The target is the MPN domain of the UPF0758 protein NWMN_1555 from Staphylococcus aureus. The site is a largely helical and loop surface that brings both ends of the domain together with an internal helix, and the binder is an antibody Fv. All structures are computer models, and all effects on binding are predicted from them rather than measured.

Target sequence: KITQPSDVADYMIPTMKDLTQEHFVILLLNSKNVVIKETCVFKGTLNSSIVHPREIFSIAVRENANAIIAVHNHPSGDVTPSQEDIITTMRLKECGLILGIDLLDHIIIGDNRFTSLVEAGYF

Starting design: VH: QVELVQSGAEVKKPGESLKISCKGSGYTSTIDWVGWVRQAPGKGLEWMGIILFDYSYTRYSPSFQGQVTISADKSISTAYLQWSSLKASDTAMYYCARRDLSKPGKDGIYWGQGTLVTVSS VL: DIALTQPASVSGSPGQSITISCTGTSSDVERWSRASWYQQHPGKAPKLMIYEDSKRPSGVSNRFSGSKSGNTASLTISGLQAEDEADYYCSSVDWLSQVKVFGGGTKLTVL

Structure prediction before any mutation:
Amino acid sequence: KITQPSDVADYMIPTMKDLTQEHFVILLLNSKNVVIKETCVFKGTLNSSIVHPREIFSIAVRENANAIIAVHNHPSGDVTPSQEDIITTMRLKECGLILGIDLLDHIIIGDNRFTSLVEAGYF
Amino acid sequence: QVELVQSGAEVKKPGESLKISCKGSGYTSTIDWVGWVRQAPGKGLEWMGIILFDYSYTRYSPSFQGQVTISADKSISTAYLQWSSLKASDTAMYYCARRDLSKPGKDGIYWGQGTLVTVSS
Amino acid sequence: DIALTQPASVSGSPGQSITISCTGTSSDVERWSRASWYQQHPGKAPKLMIYEDSKRPSGVSNRFSGSKSGNTASLTISGLQAEDEADYYCSSVDWLSQVKVFGGGTKLTVL
Repeated sequence: KITQPSDVADYMIPTMKDLTQEHFVILLLNSKNVVIKETCVFKGTLNSSIVHPREIFSIAVRENANAIIAVHNHPSGDVTPSQEDIITTMRLKECGLILGIDLLDHIIIGDNRFTSLVEAGYF
Repeated sequence: QVELVQSGAEVKKPGESLKISCKGSGYTSTIDWVGWVRQAPGKGLEWMGIILFDYSYTRYSPSFQGQVTISADKSISTAYLQWSSLKASDTAMYYCARRDLSKPGKDGIYWGQGTLVTVSS
Repeated sequence: DIALTQPASVSGSPGQSITISCTGTSSDVERWSRASWYQQHPGKAPKLMIYEDSKRPSGVSNRFSGSKSGNTASLTISGLQAEDEADYYCSSVDWLSQVKVFGGGTKLTVL
């Protein structure tokens, strides 16, 4: 059960902190905020044209997700969001609001630390 | 330097409308973002809501949902806070604010100077 | 929905250390993000003193420190000085509702 940003970070840091490429992962949540599926949508440099809401939300709809959380790593260890991170997040948030499958947060993983875009005030 | 400049103090009667502004400059991001905070006289800070200009996205604190309208004009980098019918309980200082997490050290919370709104019969 | 509870006032003498607490309403499950602390002098906009529980922005004296354990965040001011007399607010985000929350504020008096 996920109730705060650190729950996501604690769950994901062990597998993501040492990756040499960016991995963009979606956690699918049920109505009780339990992770029902984890899927890697993209590997490589994040780009808003590559991470498409259609791909993400087709998976979320098929799996009957109530909400999603986006997670990706920065191999550099720096957890500062890029402009592409923010643009991608806002597109997913807008689509999720329309579809009723809300994007709860976007968590950026680095060297044993994280940034939550909700905590940071980006949405 | 990011700078937020708010419109001047207002004295109003209950039932009147009001729109106050927060003009920003010096942003390094293509995404403009402004939050609003209320502080009633002698009271604490209350988060009212936010607006993200490019997506016309607004989110309100439950306490303020339906009570005010947050809007923006990106062409002049200005956010607005608007009441259709003021109440005496709307008397407060109103701050606009923005956090810029793209900068290390987190000096990136920028506040306007505040707009005092006084509503009295 | 998360409420942050702070004492209404605290006081201390110059040179002492004081601690201001900020406690969330949920004791079993935390629903709030990492804490921030703001200082506000009368008539002025708030100033960020601590973010991410314990980090200081540039320009903030190392006399200010923050910590968080369980549902309680703490701001500690060491070597208390007259200019520290102000109102102090903790802040966080109710993560599930994505709503920013401030504590009720604590008036610090330096005697």

Numbering is sequential along each chain; binder residues are marked VH or VL, and unmarked residues belong to the target. At the start, VH covers the helix bearing I86, M90 and L97 and reaches the C-terminal tail, G121 to F123. VL W95 lies among I2, P5, I69 and V118 and hydrogen-bonds to D105, while VL R34 forms a salt bridge with E119.

Round 1 introduces VH L52Y + VH R99I, and the design ranks better than the start. VH Y52 keeps the leucine's contact with M90, while VH I99 meets F123 where the arginine lay against A120. An aromatic ring beside methionine and the removal of a long cationic side chain near the tail could each help, but their effects are not separated. Both are carried forward.

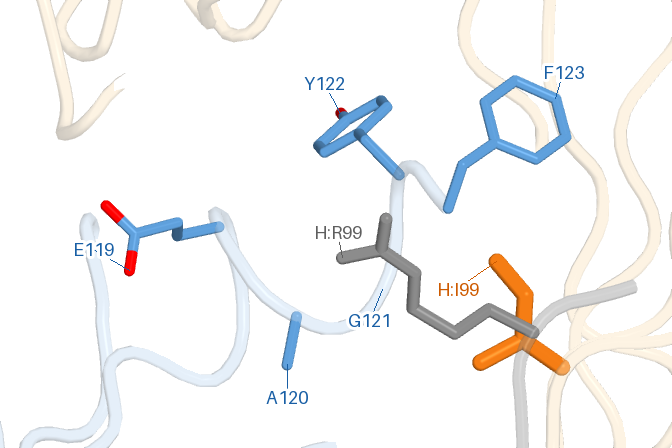
VH R99I beside target residues E119 to F123, with the old side chain in gray, the new one in orange and the target in blue. These views use one predicted model apiece and draw its polar contacts as dashes; the description keeps to bonds found in a majority of the models.

In round 2, VH I31N + VL S33T scores about level with the best design so far. VH N31 stays against I86 and adds a hydrogen bond to Q83, and VL T33 touches P5 and E119 as the serine did. New hydrogen bonds to Q83 may only repay the cost of displacing water. The pair is not kept.

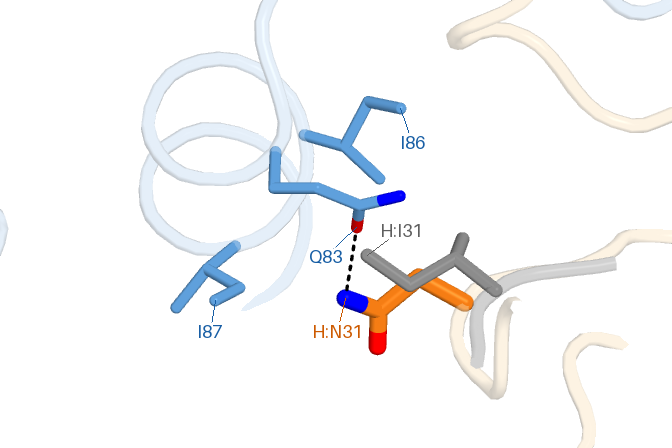
VH I31N with target residues Q83, I86 and I87.

Round 3 tests VH Y52N + VL V29A, which ranks slightly worse and is set aside. The asparagine only grazes M90, and VL position 29 makes no lasting target contact before or after. Poorer cover of the hydrophobic methionine is the likelier cause of the small loss.

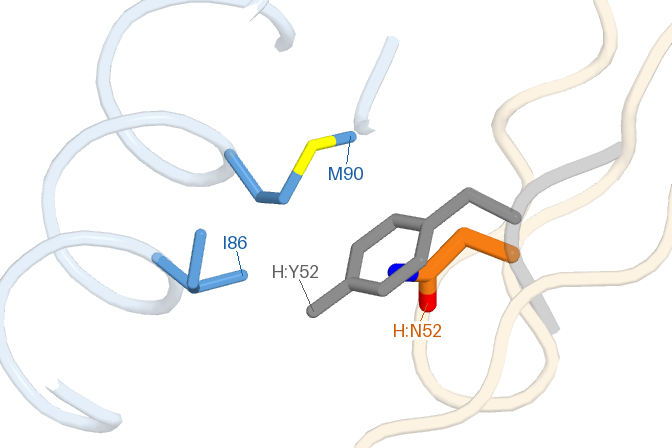
VH Y52N near I86 and M90 of the target.

With VH A97F, round 4 gives a design that is expected to be a weaker binder. The alanine touches F123, whereas the phenylalanine finds no stable partner on the target, and VH W33 moves from M90 toward I86 and G121. The ring is probably too bulky for the base of CDR-H3, and the alanine stays.

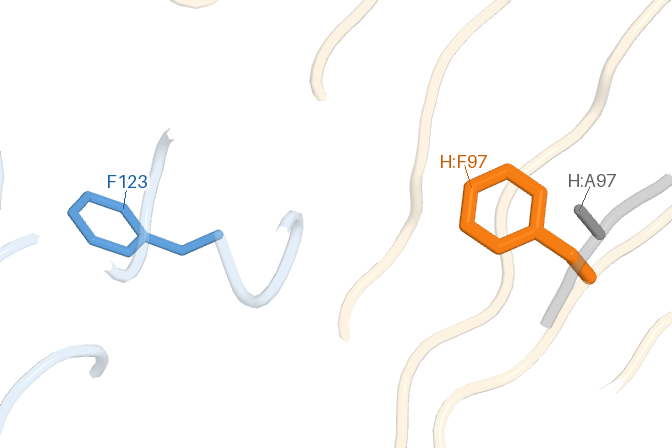
VH A97F and target residue F123.

Round 5 combines VH I31N + VH W33F + VH S102G + VL S33T and scores above the best design so far. Where the tryptophan rested on M90, VH F33 reaches I86, M90 and Y122, bridging helix and tail. VH N31 only brushes Q83, VH G102 gives up the serine's marginal contacts, and VL T33 remains at P5 and E119. A better fit of the smaller ring is plausible, although this round isolates no substitution. All four are adopted.

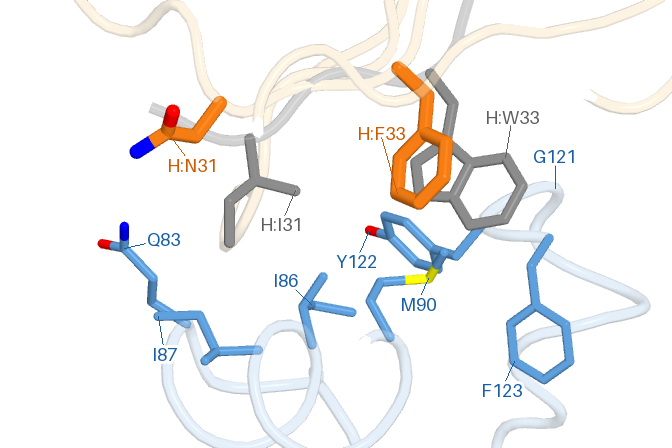
VH W33F and VH I31N with target residues Q83, I86, M90 and G121 to F123.

VH Y57L + VL R31T, in round 6, leaves the ranking essentially unchanged and is not retained. VH L57 keeps M90 and K93 but trades L97 for E94, and VL position 31 stays at the fringe of T3 and Q4. An aliphatic side chain seems able to cover this part of the helix about as well as a ring.

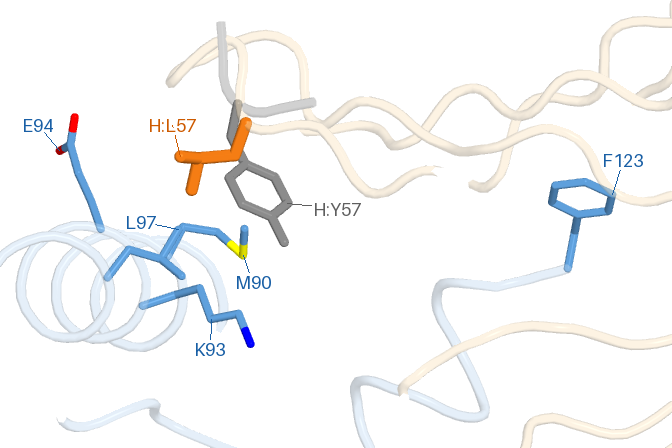
VH Y57L with target residues M90, K93, E94, L97 and F123.

Round 7 makes VH F33R + VL T33K, and the design scores far below the best so far. The antibody can no longer be placed reliably, so new contacts cannot be assigned. Long, charged side chains presumably fit poorly where VH F33 met I86, M90 and Y122 and VL T33 met P5 and E119. Both are discarded.

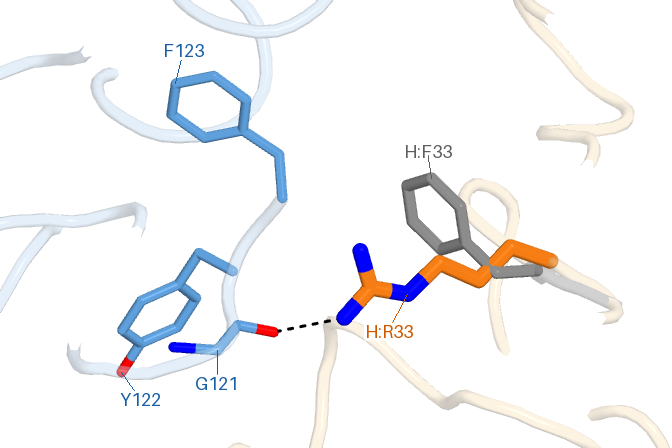
VH F33R near target residues G121 to F123, with the earlier binder overlaid on the new pose.

In round 8, VH F33I + VH I50Y + VH G102L + VL V29Q ranks about the same. The pose shifts: VH I33 lies against G121, VH Y50 takes up Y122, and VH L102 reaches S82, Q83 and I86, while VL Q29 loses the valine's contact with T3. The larger VH side chains may make up for contacts lost elsewhere. None is carried forward.

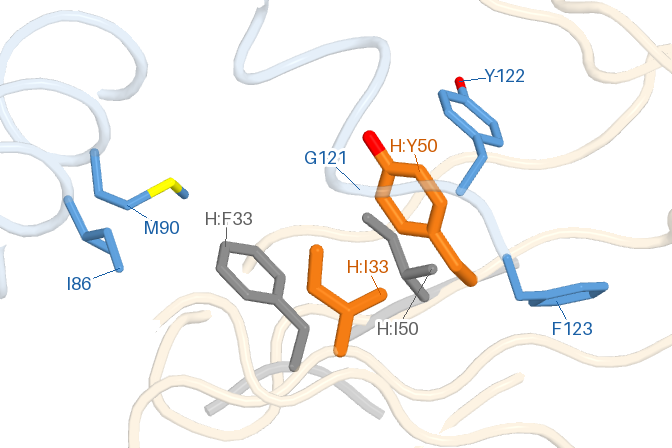
VH F33I and VH I50Y with target residues I86, M90 and G121 to F123.

Round 9 applies VH F33W + VL T33S, and the result is expected to be a much weaker binder. The contacts do not explain so large a drop: VH W33 still meets I86, M90 and Y122, even adding a hydrogen bond to the Y122 backbone, and VL S33 retains P5 and E119. The larger ring may displace its neighbors, since VH Y52 loses I86 and VH I99 loses G121. VH F33 and VL T33 remain.

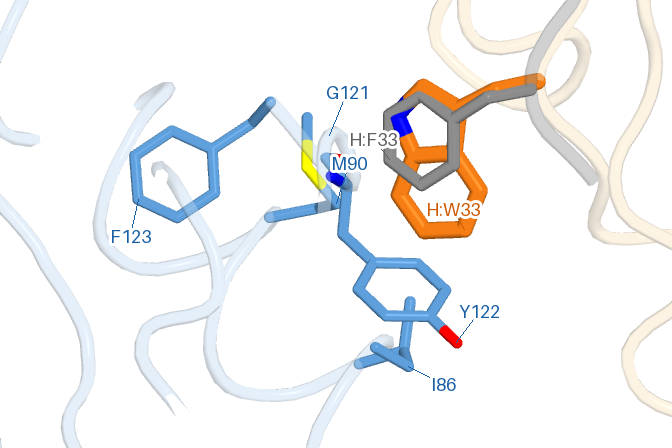
VH F33W among target residues I86, M90 and G121 to F123.

The round 10 design, VH K106M + VL E30S, ranks worse. VH M106 touches Y122 but lacks the lysine's hydrogen bond to the A120 backbone, and VL S30 loses the glutamate's hydrogen bonds with T3 and Q4. Either loss of polar anchoring could be responsible, and neither substitution is kept.

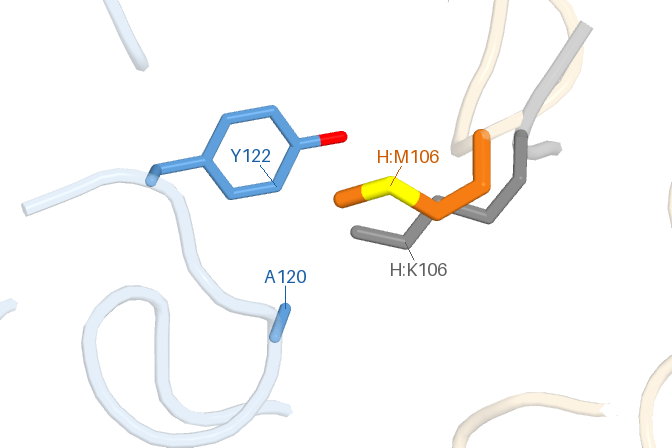
VH K106M near target residues A120 and Y122, with the earlier binder overlaid on the new pose.

Round 11 tries VH I99E alone, with no appreciable change in score. The isoleucine lay against G121 and Y122; the glutamate stays against Y122 and hydrogen-bonds to it. The position therefore seems not to require a hydrophobic residue, perhaps because tyrosine offers polar as well as nonpolar contacts. VH I99 is retained.

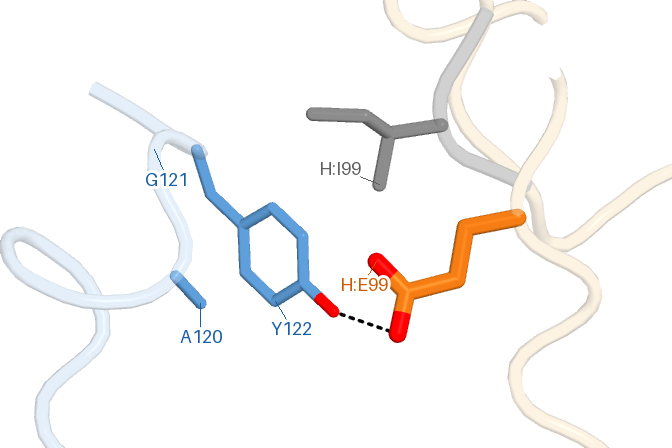
VH I99E with target residues A120, G121 and Y122.

In round 12, VH F33I by itself ranks on a par with the best design so far. The isoleucine keeps Y122 but not I86 or M90, and the VH L101 backbone gains a hydrogen bond to Q83. A smaller hydrophobic side chain apparently suffices, so bridging helix and tail from here is not essential. The phenylalanine stays.

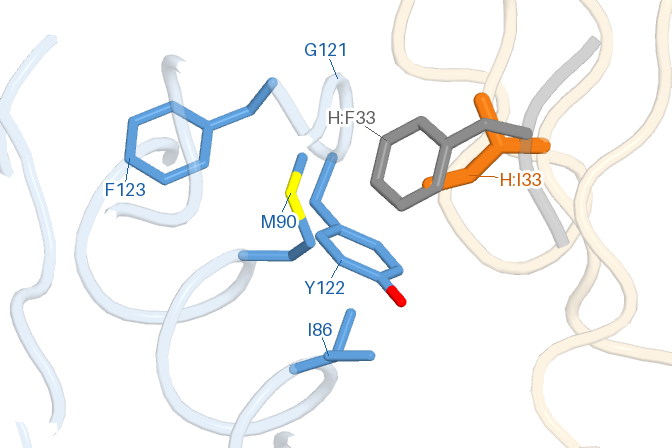
VH F33I beside target residues I86, M90 and G121 to F123.

Round 13 substitutes VH F33R, which scores below the best design so far and is dropped. The arginine touches Y122 and hydrogen-bonds to the A120 backbone but leaves I86 and M90, while VH I99 loses G121 and Y122. Because isoleucine also leaves the helix without penalty, the charge or the disturbed tail contacts are likelier causes. The milder loss than in round 7 suggests that VL T33K added harm there.

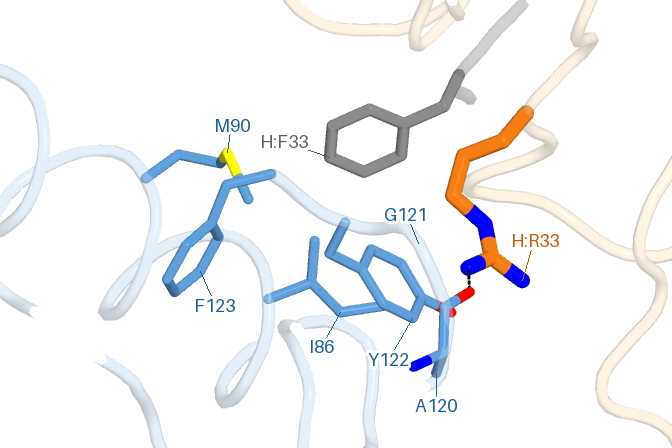
VH F33R with target residues I86, M90 and A120 to F123.

VL Q98K, in round 14, ranks slightly better. The glutamine only skimmed L104 and V118, whereas the lysine settles against both, and VH Y57 gains F123. No salt bridge appears for the lysine, so the small benefit probably comes from its long aliphatic stem. The substitution is carried forward.

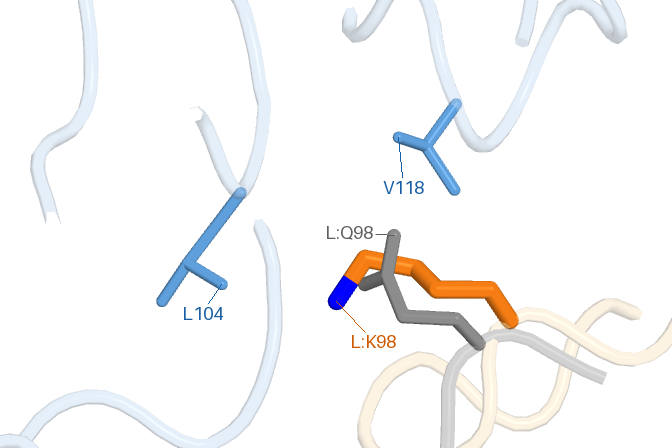
VL Q98K with target residues L104 and V118.

Round 15 brings VH L101W + VL W32S + VL W95L + VL K98V, and the design ranks far worse. No dependable binding arrangement emerges. VL W95 had spanned the N-terminal segment, I69, L104 and V118, and leucine can replace neither its broad surface nor its hydrogen bond to D105. That loss is a likely cause, but VH L101 and VL K98 also made hydrophobic contacts, so the blame cannot be apportioned. All four are rejected.

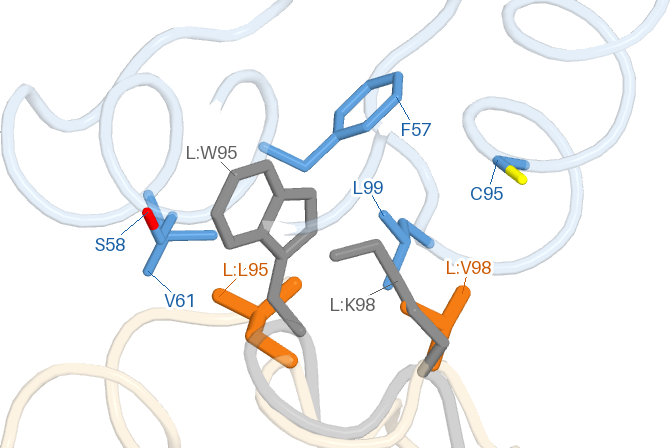
VL W95L and VL K98V with target residues F57, S58, V61, C95 and L99, the earlier binder overlaid on the new pose.

The best design overall is that of round 14, which ranks far better than the start and has a confidently predicted interface. It carries VH I31N + VH W33F + VH L52Y + VH R99I + VH S102G + VL S33T + VL Q98K.

Final design: VH: QVELVQSGAEVKKPGESLKISCKGSGYTSTNDFVGWVRQAPGKGLEWMGIIYFDYSYTRYSPSFQGQVTISADKSISTAYLQWSSLKASDTAMYYCARIDLGKPGKDGIYWGQGTLVTVSS VL: DIALTQPASVSGSPGQSITISCTGTSSDVERWTRASWYQQHPGKAPKLMIYEDSKRPSGVSNRFSGSKSGNTASLTISGLQAEDEADYYCSSVDWLSKVKVFGGGTKLTVL

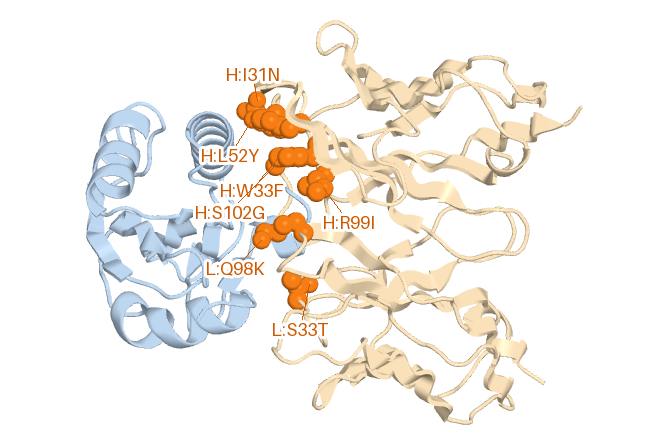
The whole final complex, with the target in pale blue, the binder in pale orange and side chains that differ from the start as orange spheres.

The predictions favor a binder that covers I86, M90 and the aromatic tail with hydrophobic side chains of fitting size. That means phenylalanine or isoleucine at VH 33, tyrosine at VH 52 and tyrosine or leucine at VH 57, supported by VH Y55 and VH L101. VH 99 accepts isoleucine or glutamate, and VH 97 does better as alanine than as a bulky ring.

On the VL side, the favored designs keep W95 against the N-terminal segment and D105, and R34 paired with E119, although neither is tested alone. They also place a compact threonine at VL 33 and gain a little from lysine at VL 98. The predictions disfavor arginine at VH 33, especially with lysine at VL 33, as well as the return to VH W33 with VL S33 and the joint loss of the hydrogen-bonding VH K106 and VL E30.